Designing a minibinder for a PA2169 family four-helix-bundle protein

The target is a four-helix-bundle protein of the PA2169 family, from Bacteroidota, and the sequence used here may be just one domain of it. The site is a helical surface where charged side chains surround a few hydrophobic ones.

Target sequence: MEESSKKIVATLNDLIQINNDRREGYKVAVAEISDPVLQELFARHSLQSEVFAAELEKQVIELQGEPVEGTRTDGKIFRIWMDIKAALSGNDRKAILNSCEYGEDVALRTYEEALMADVILPVPARQIISKQKRELQEAHNTIKTLRDAPASSARHVF

Starting binder, 84 residues: MREALKSILSSGEEFLRAGGKLSEKSAKRRVSVDDALALFDAMESAESAEEAEKLLKDFKKKHPNVSDSTIIYFQVLINRKKQQ

The two are predicted to dock like this:
Amino acid sequence: MEESSKKIVATLNDLIQINNDRREGYKVAVAEISDPVLQELFARHSLQSEVFAAELEKQVIELQGEPVEGTRTDGKIFRIWMDIKAALSGNDRKAILNSCEYGEDVALRTYEEALMADVILPVPARQIISKQKRELQEAHNTIKTLRDAPASSARHVF
Amino acid sequence: MREALKSILSSGEEFLRAGGKLSEKSAKRRVSVDDALALFDAMESAESAEEAEKLLKDFKKKHPNVSDSTIIYFQVLINRKKQQ
């Protein structure tokens, strides 16, 4: 595999890791949260990341690379999901949403870095990363809106 | 929920139809948009949460490798019926 292809595969695998972590984090949050509005949202975000990871995996395979599997415990996203798990135990809606918003920011930053990297992404990879980033921006905005809304308005979901 | 499910799953199907190959594991986990929406519609028409639970159980038998995230999405729908 050429050196540039190795860098592209590594970039795609970083995004796969982010999505594997995001998928699992929201999966745990659905099981722990009692708010039905947040249950629907968290289930949606978990499934979204599963699809995102699969789309990125296709790109890795087309470059004859090896897609990463599973989550990563080496720190970048791990601490965020630890904070979400702690907030879930306390039933602190604002703390949960603050941690989710921060996790969405980290994901968005990682996507931005992938698009700004020195390596030239093949057109299909760039297109899917850009599409996923737009959808993550929408997810982030939804989390922020719910965090900033009064608790009594939880029955109104965008 | 139906529109979100359709949008999310359709994005993945469109990308796969452009050619290319998933890992064997990922390919086995895929549920078609049509199958997922058919289950969604059947569960929305169900008269009780118990009927919806049976529909999901039967779906899991047809799709033994279906992902946890897909199952959880439908479990939230069942939870809504229990709260009615």

The binder meets the site mainly with helices 1 and 5. Every structure and binding outcome here is computed, and none is measured. Each mutant carries substitutions in the binder and is compared with the current lead, at first the starting design.

1. What happens with F15V and R30Y? Phe15, in helix 1, rests against the target's Glu55, Lys58, Gln59 and Ile128, while the loop residue Arg30 has no stable contact. Prediction: The mutant is more likely to bind, by the model, and becomes the current lead. Val15 keeps target Glu55 and Ile128, and the binder's backbone at 15 and 18 now hydrogen-bonds to target Lys58. Tyr30 makes no lasting contact. A smaller side chain at 15 may let the helix settle closer, though either substitution could be responsible.

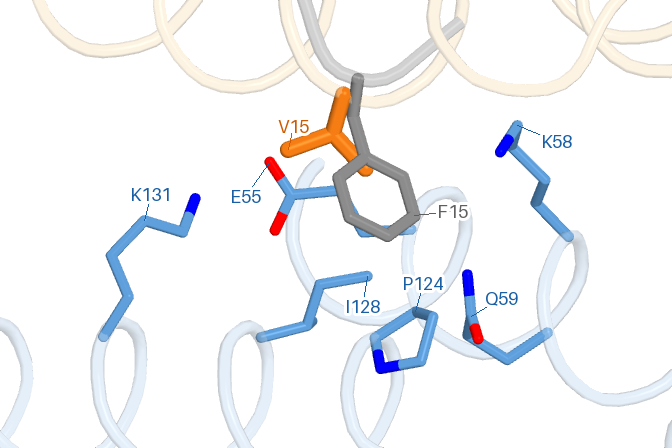
F15V, with the old side chain in gray, the new one in orange, and target residues including Glu55, Lys58 and Ile128 in blue. Dashes in these pictures mark polar contacts in a single prediction; the description keeps to bonds found in a majority of the models.

2. How do S26Q and I72L fare? In the current lead, Ser26 of helix 2 has no stable partner, and Ile72 of helix 5 lies against the target's Lys27 and Val30. Prediction: Binding is about as likely as before, so the lead stays. Leu72 keeps both neighbors and adds target Ala43, while Gln26 only grazes the surface. Elsewhere, a new salt bridge comes with the loss of Val15's backbone hydrogen bond, and these changes may cancel.

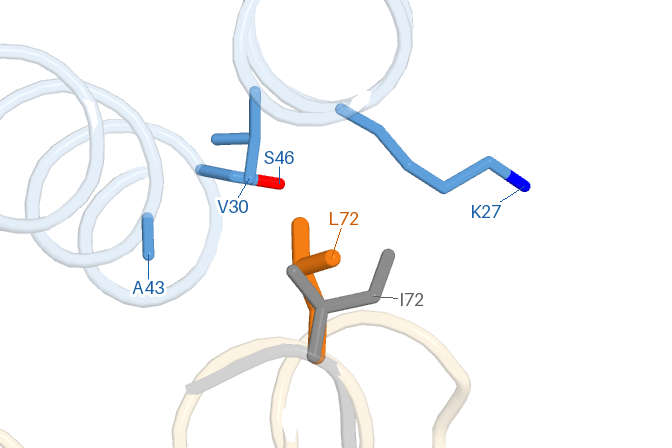
I72L beside target Lys27, Val30, Ala43 and Ser46.

3. What about L16I with Y73L? Leu16, in helix 1, touches the target's Lys58, and Tyr73, in helix 5, covers its Ala43, Arg44 and Leu47. Prediction: The model finds this mutant less likely to bind. Leu73 misses target Leu47, Ile16 hardly reaches Lys58, and the binder's Val15 loses two contacts. Both new side chains are hydrophobic, so the difficulty is probably shape or reach.

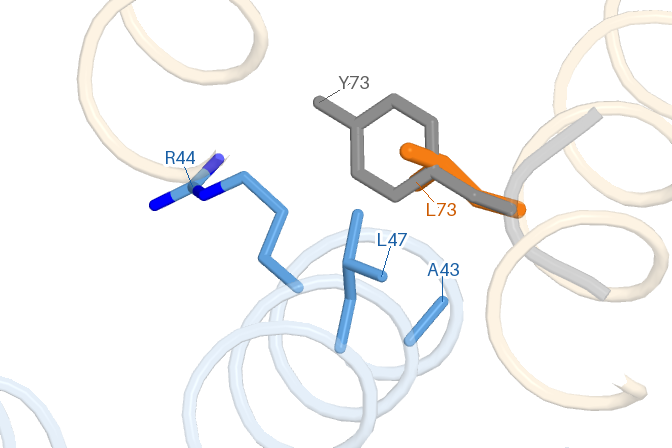
Y73L beside target Ala43, Arg44 and Leu47.

4. Next come Y30F and R80K. Tyr30 has no regular partner, and Arg80, in helix 5, forms a salt bridge with the target's Glu40. What changes? Prediction: The modelled chance of binding holds level, and the lead is kept. Lys80 preserves the charge and the bridge. Phe30 settles against target Glu50, Val51 and Ala54, but helix 1 loses backbone hydrogen bonds to target Glu55 and Lys58, possibly offsetting that gain.

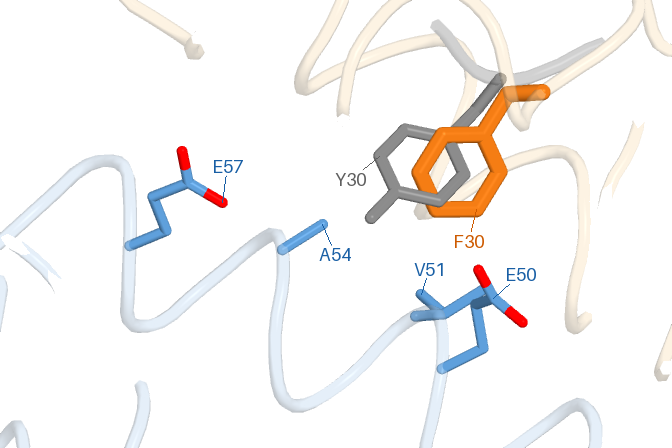
Y30F beside target Glu50, Val51, Ala54 and Glu57.

5. Suppose S26Q accompanies R80K, replacing the unpartnered Ser26 and the arginine that pairs with the target's Glu40. What follows? Prediction: The mutant is neither more nor less likely to bind, by the model, and is set aside. Lys80 keeps the bridge, and Gln26 hydrogen-bonds to target Glu57 and the backbone of Ala54. Such bonds may add little because they replace bonds to water.

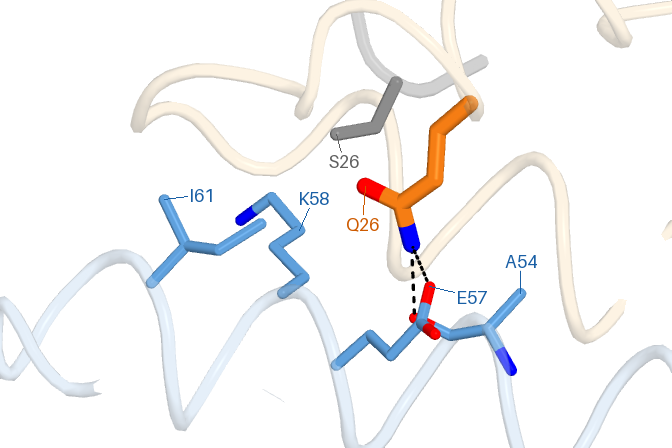
S26Q beside target Ala54, Glu57, Lys58 and Ile61.

6. What do A4L and Y73H do? Ala4, in helix 1, sits against the target's Arg44, which Tyr73 also touches along with Ala43 and Leu47. Prediction: By the model, binding becomes far less likely. Leu4 still meets target Arg44, but His73 retains only Leu47, and helix 1 loses hydrogen bonds to target Glu55 and Lys131. The smaller, more polar ring may cover this patch poorly, or the leucine may crowd it.

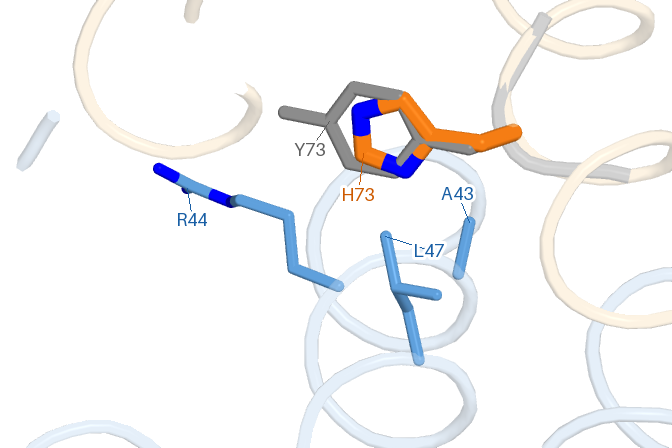
Y73H beside target Ala43, Arg44 and Leu47.

7. Consider V15E, L16Q, S67Y and Y73W. Val15 touches the target's Glu55 and Ile128, Leu16 its Lys58, the loop residue Ser67 its Glu50, and Tyr73 its Ala43, Arg44 and Leu47. How does this mutant compare? Prediction: It is much less likely to bind in the model. Glu15, Tyr67 and Trp73 keep their predecessors' partners, and Gln16 just brushes target Lys58, so contacts alone explain little. Placing a negative charge beside target Glu55 and the nonpolar Ile128 is one plausible cost.

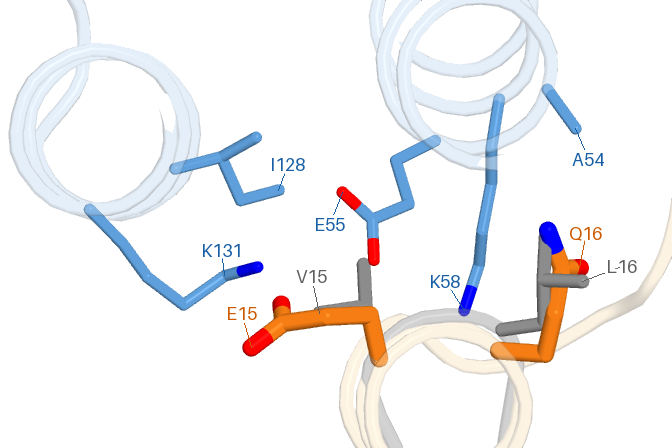
V15E and L16Q beside target Ala54, Glu55, Lys58, Ile128 and Lys131.

8. What comes of M1F, S11V, S67R and D68L? Met1 lies against the target's Glu40, and Ser11, in helix 1, hydrogen-bonds to its Glu55 and Lys131. Ser67 touches target Glu50, and Asp68, in helix 5, forms a salt bridge with target Lys27. Prediction: The computed likelihood of binding falls sharply, and no reliable pose emerges. Valine and leucine cannot supply the polar bonds of Ser11 and Asp68, which may matter, but the four effects cannot be separated.

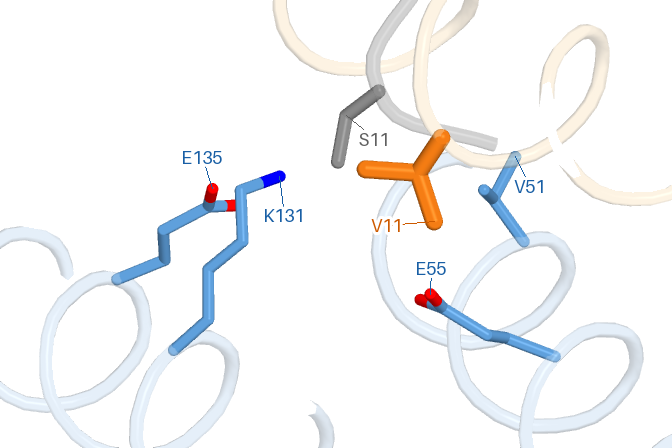
S11V beside target Val51, Glu55, Lys131 and Glu135.

9. Now take L5A, I8V, Y30R and Y73F. In helix 1, Leu5 skims the target's Leu47, and Ile8 nestles among its Arg44, Leu47, Gln48 and Val51. Tyr30 has no stable contact, and Tyr73 covers target Ala43, Arg44 and Leu47. What is the result? Prediction: This mutant is far less likely to bind, and the model cannot place it with confidence. Y30R merely restores the starting residue, so suspicion falls more on the trimmed hydrophobic side chains at 5 and 8 or the missing hydroxyl at 73.

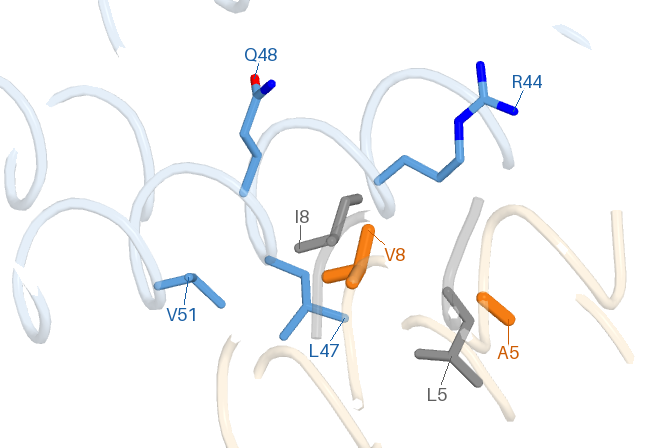
I8V and L5A beside target Arg44, Leu47, Gln48 and Val51.

10. What is the effect of M43I and L55A? The binder's Met43, in helix 3, and Leu55, in helix 4, have no lasting contact with the target. Prediction: The model rates binding more likely, making this mutant the current lead. Neither new residue contacts the target, yet Tyr73 gains a hydrogen bond to target Glu40 and Gly19 a backbone bond to target Lys58, while a few packing contacts disappear. Repacking within the binder may shift its binding helices, though the contacts leave the cause open.

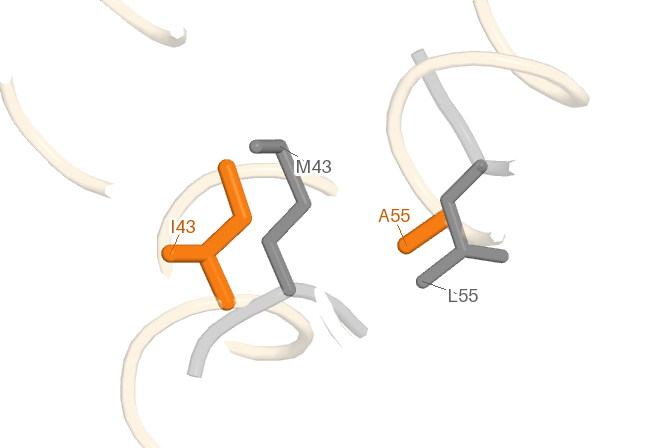
M43I and L55A, with no target residue near enough to be drawn.

11. How do S26Q and R80K behave in this lead? Here Ser26 hydrogen-bonds to the target's Glu57, and Arg80 to the backbone of its Pro36. Prediction: Modelled binding is about as likely as before, and the lead stands. Gln26 bonds to the backbone of target Ala54 instead, and Lys80 simply rests against target Pro36. Both positions seem tolerant of these polar swaps.

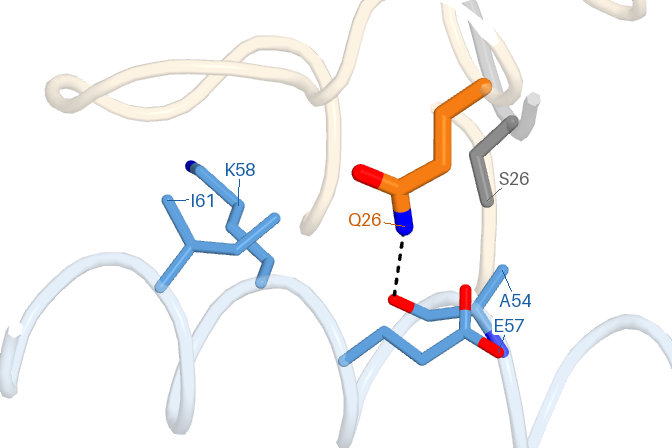
S26Q beside target Ala54, Glu57, Lys58 and Ile61.

12. What if A4L is paired with A18L? Ala4 touches the target's Arg44, and Ala18, in a loop, lightly meets its Lys58. Prediction: The pair leaves the binder less likely to bind, by the model. Leu4 finds no partner beyond target Arg44, and Leu18 has no stable contact, so the added bulk buys no new packing. Both mutants carrying A4L fall behind, hinting that a small residue suits position 4.

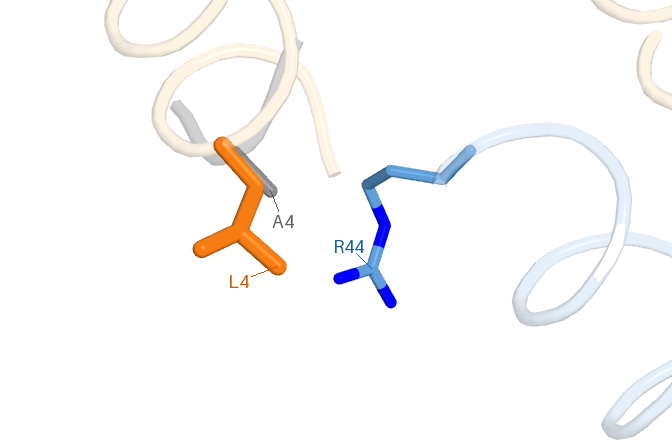
A4L beside target Arg44.

13. Where do A27E, K54Q, I72L and R80K take the design? The binder's Ala27, in helix 2, and Lys54, in helix 4, lack stable target contacts. Ile72 touches the target's Lys27, and Arg80 bonds to the backbone of its Pro36. Prediction: More likely to bind in the model, this mutant takes over as the current lead. Leu72 reaches both target Lys27 and Val30, while Glu27, Gln54 and Lys80 make no lasting contact. Leu16 gains target Glu55 and Leu22 gains target Lys58, though Ile8, Ser11 and Ser69 each lose a partner. I72L and R80K appeared earlier in neutral mutants, so the gain may depend on the other substitutions or the combination.

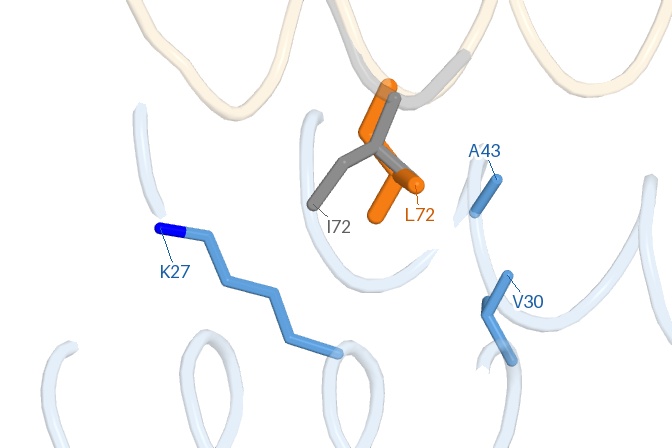
I72L beside target Lys27, Val30 and Ala43.

14. What happens under L9R and R29I? Leu9, in helix 1, presses against the target's Leu47, and Arg29, in helix 2, against its Glu50. Prediction: Binding is far less likely, according to the model. Arg9 holds no contact, Ile29 only skims target Ala54, and Ile8 loses target Arg44 and Gln48. The swap probably mismatches both spots, putting a charge by a leucine and removing a positive group near a glutamate.

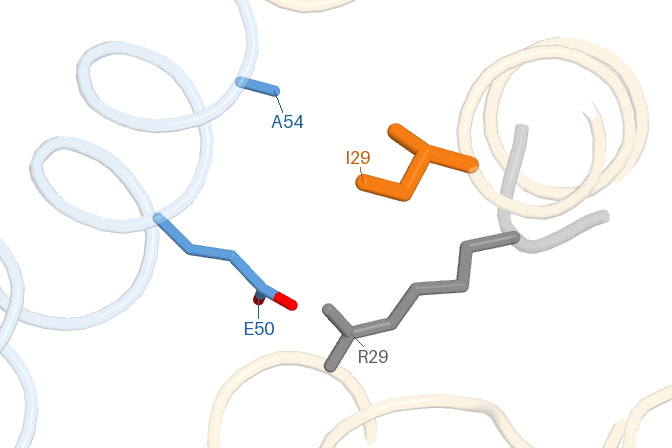
R29I beside target Glu50 and Ala54.

15. How do L16K and S69P compare? Leu16 lies on the target's Ala54 and Glu55. Ser69, in helix 5, touches its Leu47 and hydrogen-bonds to its Glu50. Prediction: The model judges the mutant less likely to bind. Lys16 has no stable partner, despite the nearby acid. Pro69 packs against target Arg23, Leu47 and Glu50 but has no hydroxyl or backbone NH to donate a hydrogen bond. Either loss could account for the decline.

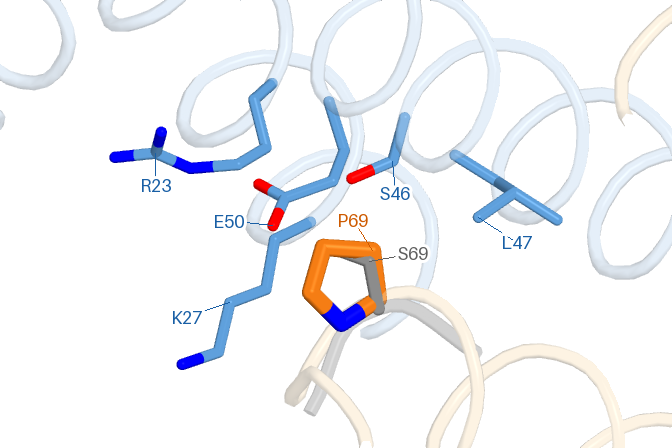
S69P beside target Arg23, Leu47 and Glu50.

16. What do V15A and Y73K bring? Val15 packs against the target's Glu55 and Ile128, with a backbone bond to its Lys58. Tyr73 covers target Glu40, Ala43 and Arg44 and hydrogen-bonds to Glu40. Prediction: The mutant is much less likely to bind, with no dependable modelled pose. Alanine may be too short to reach target Ile128, and lysine trades a broad ring for a positive charge near target Arg44.

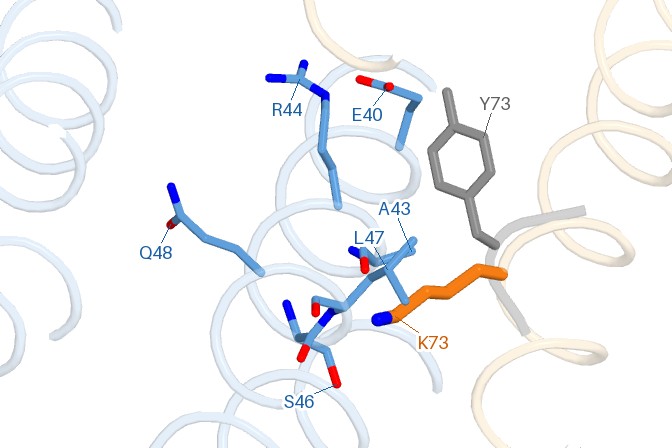
Y73K laid onto the current lead's pose, beside target Glu40, Ala43, Arg44 and Leu47.

The best design is mutant 13, which carries F15V, A27E, R30Y, M43I, K54Q, L55A, I72L and R80K. By the model, it is far more likely to bind than the starting design, and its interface is confidently predicted.

Final sequence: MREALKSILSSGEEVLRAGGKLSEKSEKRYVSVDDALALFDAIESAESAEEAEQALKDFKKKHPNVSDSTILYFQVLINKKKQQ

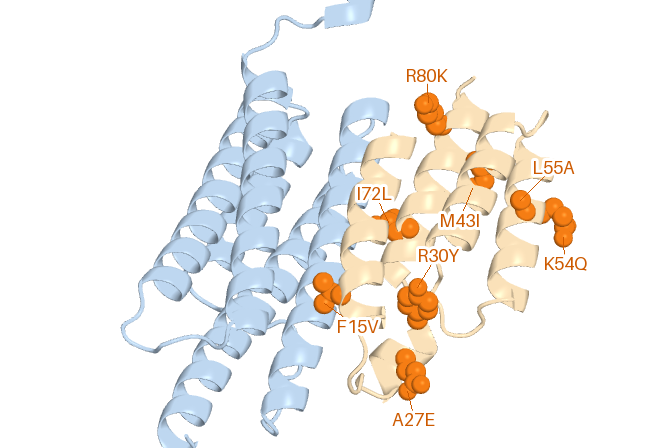
The final complex, with the target pale blue, the binder pale orange, and side chains that differ from the start as orange spheres.

What does this target want? Since substitutions always come in groups, preferences at single positions are inferences. On helix 1, the predictions favor a small Ala4 and a hydrophobic Ile8 by target Arg44, Leu9 on target Leu47, and a polar Ser11 toward target Lys131 and Glu135. They also favor a compact Val15 by target Ile128 and Leu16 over target Ala54 and Glu55, with the nearby backbone bonding to target Lys58.

Around target Glu50, they favor the binder's positive Arg29 and the hydrogen-bonding Ser67 and Ser69. Helix 5 offers leucine or isoleucine at 72 to target Lys27 and Val30, Val76 to target Gln39 and Glu40, and Tyr73 to target Glu40, Ala43 and Arg44. Every mutant replacing that tyrosine is predicted to do worse. Binder positions 26 and 80 tolerate similar polar residues, and changes away from the interface can help. The predictions argue against charge at binder positions 9, 15 and 16, bulk at 4, trimming the hydrophobic face of helix 1, and removing the polar groups that meet the target's charged residues.